A leucine stood out from a helix in the target site, an exposed hydrophobic side chain among many arginines and lysines. The target was large ribosomal subunit protein uL22 from the Patescibacteria group, and the binder was an 88-residue miniprotein. All structures and binding outcomes here came from computation, not from experiment.

Target sequence: MSNGAKAILKNYRQSPRKVRLVADAIRGKSVSRAEILLTHMDKLAAKQVKKLLAAAVANAKQGGLEKENLLIKNIAVDKGFVFKKSMPRARGRATPIRKRTSHITLELRSSGSNNEVRSKK

Starting binder: SRFRRIMKLPREAMKRLKKAGVSEEFYDKLSVKIYNKIFDILDEYFDDDDDDDDEDEDEEALAEIEREVLEFIEKLIAIVEKIEKRNQ

Predicted complex (target, then binder):
């Protein structure tokens, strides 16, 4: 029986290095705490991860879980597609530029104290 | 890799701050402050379009980033410890 939910975003246009910093900040925290942290991180990657978190919470609610009982089980950041371009250098030569994307997988779990069982009594 | 070490610094800092007795609300504000500073430092050295996360090609930049992060963390912890002593 699944005790959690997942959301995935592929090829988000930010480097994995910077997205991993956001992932590190929230990994293992409660959803409520993660939302506070992400809201106060004034960075585009944090705003996108907050959207992904909201999607994962919505998926968990469809499975009967309560937001207040959710923890971030894992958030994984993988390399996505890489766009290659050339940029002129000051000394007359072109330099390749890599525009990186990230795959973000966010997994939630119940905290193990699921009050649904108790409340049915 | 050195980037992995840099990523561990905020977690280590937050453990020290919790041991110093900060409230949960203050703890969250400190976490935001540390991570935002690391973002700002990274932005000084890397553009989003030029990052290369496969390799430690910019070891000199990463070493300087690590030093700046440590310097910020130590200054912050010193301030917080003074505040917490005053409040006791």
């Amino acid at each position: 029986m699944s005790n959690g939910a997942k959301a995935i975003l592929k090829n988000y246009r930010q480097s994995p290095r910077k997205v991993r910093l956001v992932a590190d900040a929230i990994r293992g925290k409660s959803v409520s705490r993660a939302e506070i942290l992400l809201t106060h991180m004034d960075k585009l990657a944090a705003k996108q991860v907050k959207k992904l978190l909201a999607a994962a919470v919505a998926n968990a609610k469809q499975g009967g879980l309560e937001k207040e009982n959710l923890l971030i089980k894992n958030i994984a950041v993988d390399k996505g597609f890489v766009f290659k371009k050339s940029m002129p250098r000051a000394r007359g030569r072109a330099t390749p530029i890599r525009k990186r994307t990230s795959h973000i997988t966010l997994e939630l779990r119940s905290s193990g104290s699921n009050n649904e069982v108790r409340s049915k009594k | 890799s050195r980037f992995r070490r840099i990523m561990k610094l905020p977690r280590e800092a937050m453990k020290r701050l919790k041991k110093a007795g900060v409230s949960e609300e203050f703890y969250d504000k400190l976490s935001v402050k540390i991570y935002n500073k690391i973002f700002d430092i990274l932005d000084e050295y890397f553009d989003d379009d030029d990052d290369d996360d496969d390799e430690d090609e910019d070891e000199e930049a990463l070493a300087e980033i690590e030093r700046e992060v440590l310097e910020f963390i130590e200054k912050l912890i010193a301030i917080v410890e003074k505040i917490e002593k005053r409040n006791q």

That leucine, the target's Leu21, faced the binder's second helix. The binder's first helix lay against target Arg17, Arg20 and Asp24, and an aspartate-rich loop reached toward further basic residues. Each round made substitutions in the reference, the top-ranked design at that point, and was compared with it.

## Round 1: I38M/F46Y/D49N

In the binder's second helix, Ile38 rested on target Leu21. In the loop, Phe46 grazed target Arg17 and Lys18, while Asp49 formed salt bridges with Arg13 and Lys99. Predicted affinity was essentially unchanged, and the starting design remained the reference. Met38 kept the Leu21 contact, Tyr46 made a backbone hydrogen bond to Lys18, and Asn49 lost the salt bridges. Either those bridges mattered little or gains and losses cancelled.

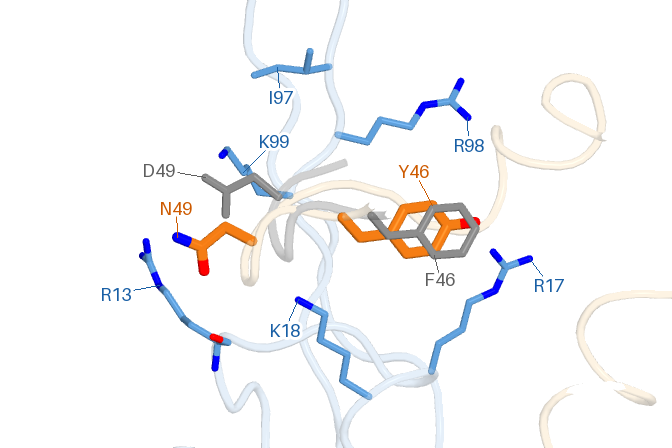
D49N and F46Y near target Arg13, Arg17, Lys18 and Lys99, with old side chains gray, new ones orange and target residues blue. Throughout, dashed lines are the polar contacts of just the one model drawn; the text goes by what most predictions agree on, which may be fewer bonds.

## Round 2: L42M

Binder Leu42, in the second helix, only brushed target Leu21. The methionine variant ranked about level and was not kept. Met42 reached Leu21 more fully, but the pose shifted, and the salt bridge to target Asp24 passed from binder Arg11 to Arg4. The rearrangement apparently brought no net benefit.

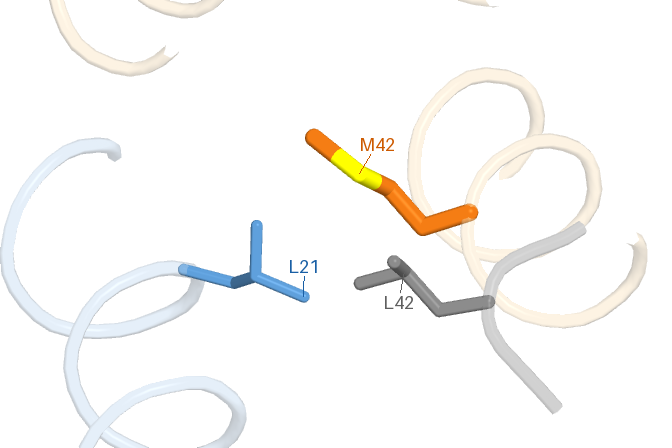
L42M beside target Leu21.

## Round 3: I38Y

Binder Ile38, lying against target Leu21, became tyrosine. Predicted affinity decreased. Tyr38 still met Leu21, but binder Tyr35 lost both its own contact there and its hydrogen bond to target Asp24. The bulky ring probably displaced this neighbor, one helical turn away.

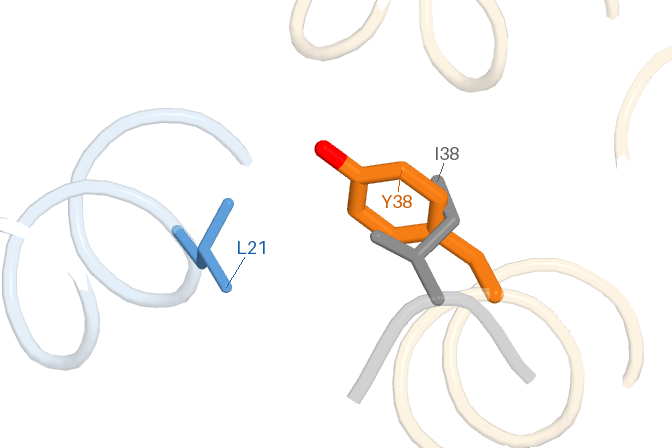
I38Y and target Leu21.

## Round 4: V32Q

Binder Val32 sat in the second helix against target Leu37 and His40. Glutamine here was expected to reduce affinity. Gln32 hydrogen-bonded to the His40 backbone but gave up Leu37, suggesting that a polar bond was a poor trade for compact hydrophobic packing.

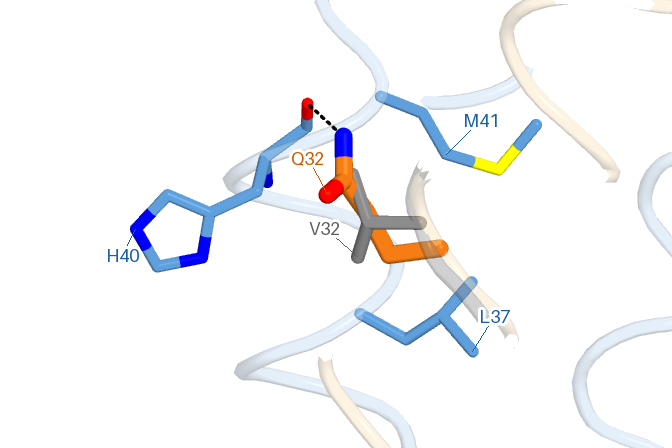
V32Q among target Leu37, His40 and Met41.

## Round 5: D28T

Early in the second helix, binder Asp28 lay against target Arg33 and formed a salt bridge with it. The threonine variant ranked worse. Thr28 offered Arg33 only a neutral hydrogen bond. Binder Glu24 picked up a salt bridge to the same arginine, but this apparently could not replace the charge at position 28.

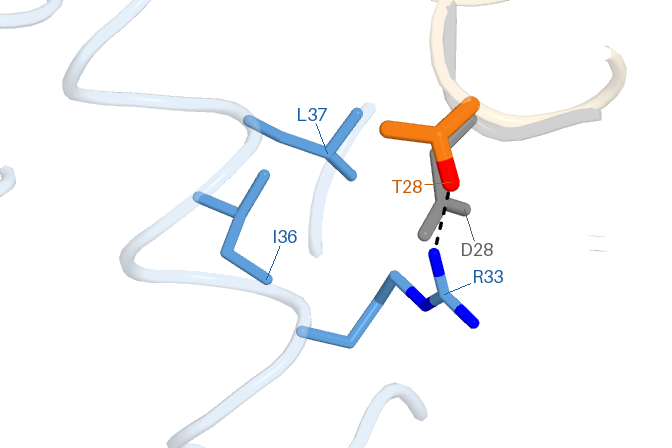
D28T with target Arg33, Ile36 and Leu37.

## Round 6: I38F/D43T/D52W

Binder Ile38 touched target Leu21, and Asp43, further along the helix, paired with target Lys18 and Lys43. Loop residue Asp52 paired with target Arg100 and hydrogen-bonded to Arg17 through its backbone. Predicted affinity fell sharply, and the complex could not be modelled reliably. Crowding at position 38 and the loss of acidic charge were both plausible causes, but could not be separated.

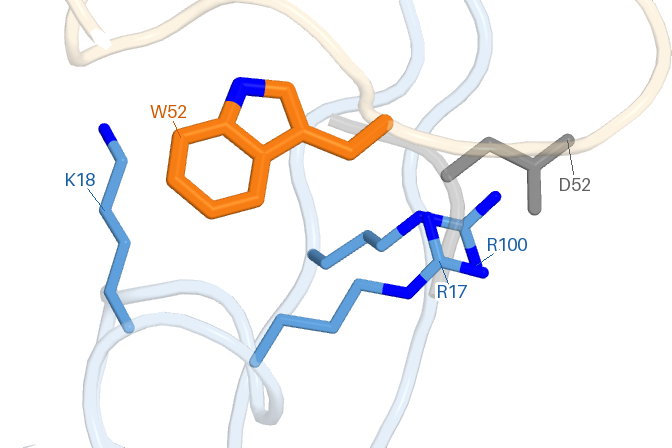
D52W near target Arg17, Lys18 and Arg100.

## Round 7: D54E

Asp54, in the binder's loop, formed a salt bridge with target Lys79. Lengthening it to glutamate left the ranking about the same, so the reference stood. Glu54 lost Lys79 and only skimmed Arg17, which suggested that the original pairing was dispensable.

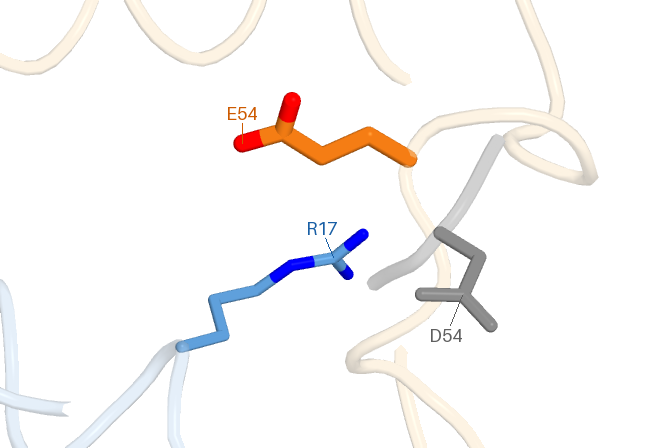
D54E near target Arg17, with the old binder laid onto the new pose.

## Round 8: P10E/I38L/D52G

Pro10, in the binder's first helix, grazed target Asp24, while Ile38 met Leu21 and Asp52 engaged Arg17 and Arg100. Together the substitutions were expected to reduce affinity. Glu10 found no lasting partner, and Gly52 held Arg100 only by a backbone hydrogen bond. Leu38 retained Leu21, but binder Tyr35 slipped off it. Disturbed packing or the lost salt bridge might have been responsible, though no substitution was isolated.

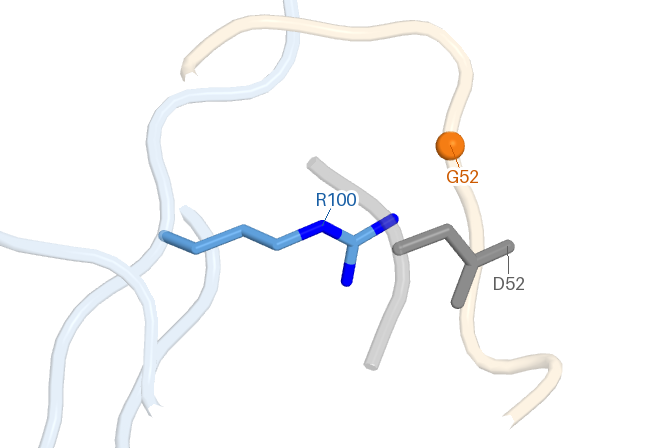
D52G beside target Arg100.

## Round 9: S31L

Binder Ser31, in the second helix, made only glancing contact with target Leu37. With leucine in its place, predicted affinity increased, and this design became the reference. Leu31 settled against Leu37, as did binder Asp28, while Tyr27 left target Arg33. Leucine suits helices and probably covered hydrophobic surface that the small, polar serine had left open.

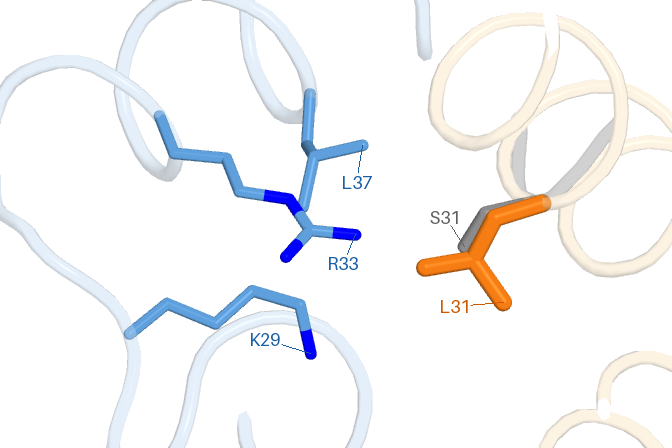
S31L with target Lys29, Arg33 and Leu37.

## Round 10: F39I

Binder Phe39 spread from the second helix across target Lys18, Leu21, Val22 and Lys43. The isoleucine variant ranked better and was carried forward with S31L. Ile39 itself kept only Leu21 and Lys43, but binder Phe3 gained target Leu21, Val32 gained Met41, and Tyr35 drew against Asp24. Other contacts lapsed, including that of binder Leu31 with Leu37. The smaller hydrophobic side chain may have let the helices seat better overall.

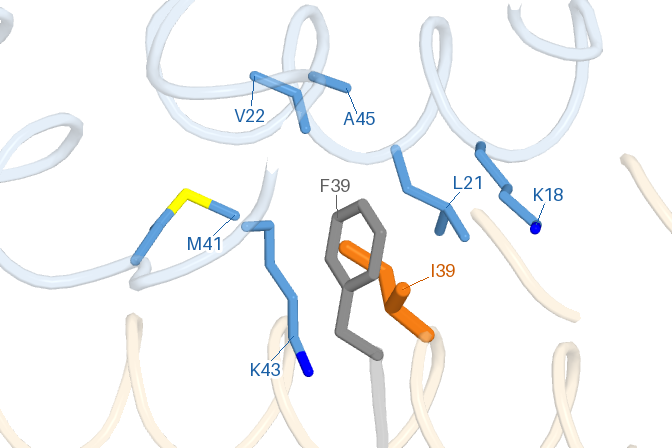
F39I among target Lys18, Leu21, Val22, Met41 and Lys43.

## Round 11: D50E

Asp50, in the binder's loop, had no persistent partner on the target. Glutamate made no appreciable difference to predicted affinity and was not adopted. Glu50 merely brushed target Ile97 and Arg98, probably too loosely to matter, and binder Leu62 lost touch with Arg17.

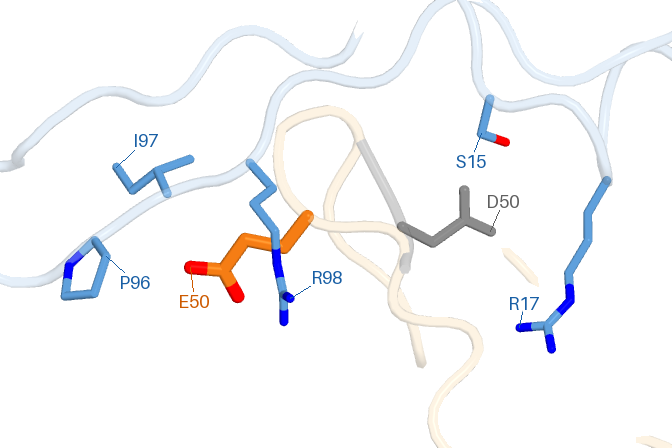
D50E near target Arg17, Pro96, Ile97 and Arg98.

## Round 12: D50Q

The same unpartnered binder Asp50 became glutamine. This design ranked alongside the reference, which stayed in place. Gln50 lightly touched target Met87, Ile97 and Arg98. With glutamate and glutamine both tolerated, charge at this position seemed unimportant.

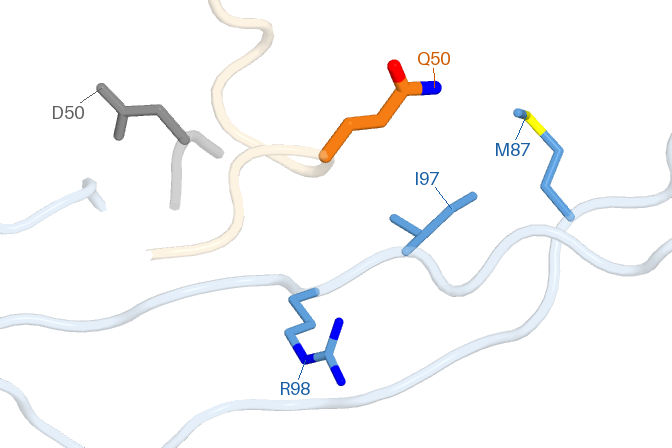
D50Q near target Met87, Ile97 and Arg98, with the old binder laid onto the new pose.

## Round 13: M7N/D48F/D51Q

Met7, in the binder's first helix, lay across target Arg20 and Asp24. In the loop, Asp48 grazed target Lys18, and Asp51 formed a salt bridge with Arg100. The combination ranked far worse. Asn7 made only faint contact, Phe48 gained nothing, and Gln51 lost the salt bridge. Binder Tyr35 also lost its hydrogen bond to Asp24. A loosened interface around Asp24 was one possible cause, and reduced loop charge was another.

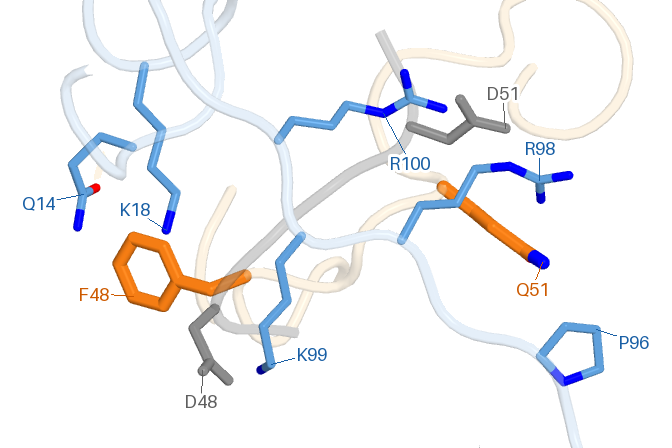
D51Q and D48F near target Lys18, Arg98, Lys99 and Arg100.

## Round 14: D49E

In the reference, binder loop residue Asp49 paired with target Arg13 and leaned on Lys99. Predicted affinity held steady with glutamate, which was not retained. Glu49 moved onto target Ile97 instead. As in round 1, the Arg13 salt bridge appeared replaceable.

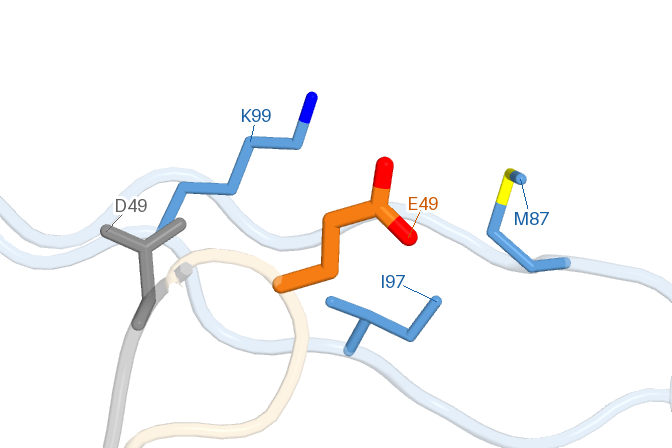
D49E with target Met87, Ile97 and Lys99, the old binder laid onto the new pose.

## Round 15: Y35F

Binder Tyr35, in the second helix, covered target Leu21, Asp24 and Ala25 and hydrogen-bonded to Asp24. Removing its hydroxyl was expected to reduce affinity greatly. Phe35 preserved the packing and even added target Met41, but could not make the hydrogen bond. That bond was probably a key anchor, since without it the ring lay against a carboxylate that it could not satisfy.

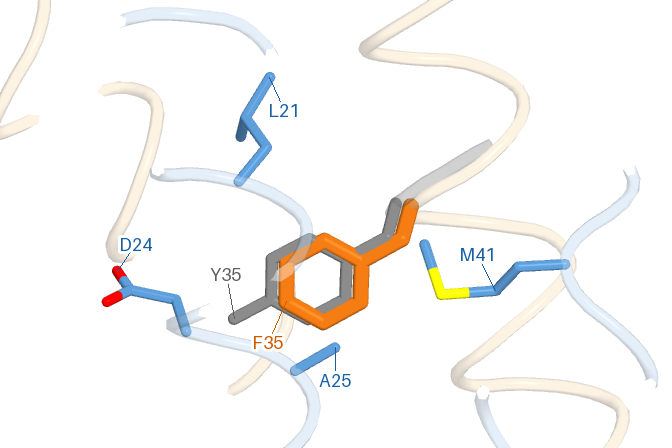
Y35F against target Leu21, Asp24, Ala25 and Met41.

## Round 16: V32D

By now binder Val32 nestled among target Leu37, His40 and Met41. Aspartate caused a large decrease in predicted affinity. No dependable binding pose emerged, so new contacts could not be read. Burying a carboxylate among nonpolar groups would be costly, and the milder loss with glutamine in round 4 also pointed to a need for hydrophobicity here.

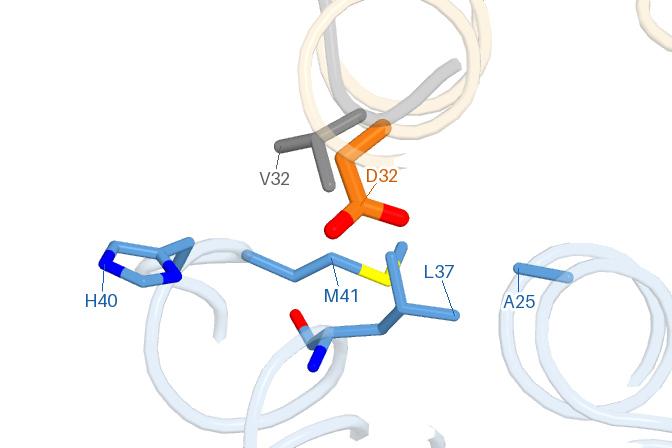
V32D with target Ala25, Leu37, His40 and Met41, the variant laid onto the earlier design's pose.

## Round 17: I39K

Binder Ile39 lay between target Leu21 and Lys43. The lysine variant ranked much worse, and its placement on the target was uncertain. Lysine presumably weakened the hydrophobic contact with Leu21 while bringing a positive charge close to Lys43.

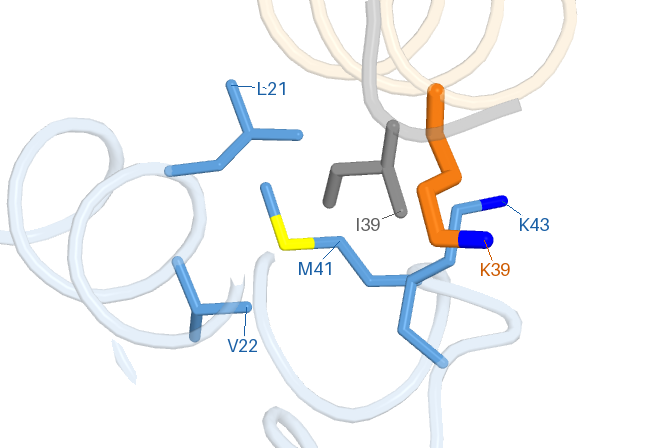
I39K among target Leu21, Val22, Met41 and Lys43.

## Round 18: K18D/E24L/N36Q

The binder's Lys18, in the first helix, and Glu24, in the second, had no consistent target contacts, while its Asn36 rested on target Lys43. Predicted affinity increased, making this design the reference. Asp18 touched target Lys121, and Leu24 grazed Arg33 and the tail around Arg118. Gln36 lay against target Asp42 and hydrogen-bonded to its backbone. Binder Leu31 also gained target Ala25, and Met7 regained Leu21. The new hydrogen bond, or an acid replacing a lysine near the basic tail, may have helped, but none of the substitutions was tested alone.

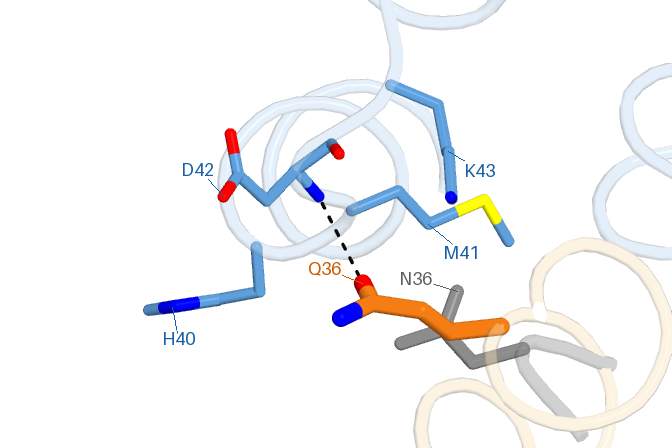
N36Q beside target His40, Met41, Asp42 and Lys43.

## The final design

The round 18 design was the best overall, carrying K18D/E24L/S31L/N36Q/F39I. It ranked far better than the start, and its interface was predicted with confidence.

Final binder: SRFRRIMKLPREAMKRLDKAGVSLEFYDKLLVKIYQKIIDILDEYFDDDDDDDDEDEDEEALAEIEREVLEFIEKLIAIVEKIEKRNQ

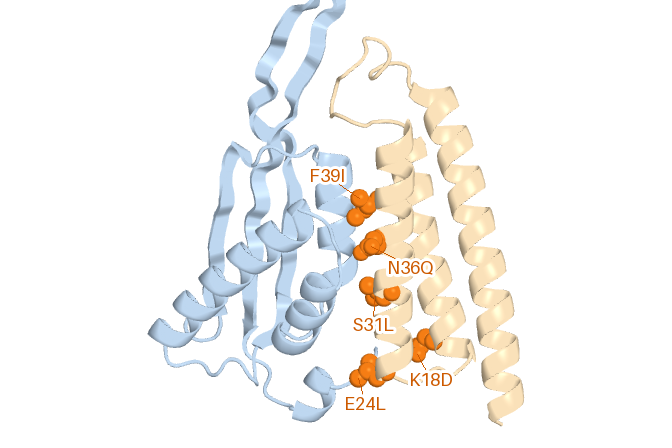
The whole final complex, with the target pale blue, the binder pale orange and side chains that differ from the start shown as orange spheres.

## What the target wanted

The predictions favored a hydrophobic face on the binder's second helix, covering target Leu21, Ala25, Leu37 and Met41. Leucine at binder position 31, valine at 32 and isoleucine at 38 and 39 suited it, with Phe3 and Met7 from the first helix and Leu42 also meeting Leu21. Fit seemed to matter more than size, since isoleucine ranked above phenylalanine at 39 and above tyrosine at 38.

Among polar contacts, the predictions most clearly favored tyrosine at 35, hydrogen-bonded to target Asp24, and aspartate at 28, facing target Arg33. Binder Asp40 and Asp43 paired with target lysines in the final model but were never tested singly, and Asp18, Leu24 and Gln36 were supported only as a set. The acidic loop tolerated conservative single substitutions at 49, 50 and 54 without gain, although multiple substitutions that stripped acids from 51 or 52 all ranked worse.

The predictions argued against polar or charged side chains at 32, lysine at 39, aromatic bulk at 38, loss of the charge at 28, and removal of the hydroxyl from Tyr35.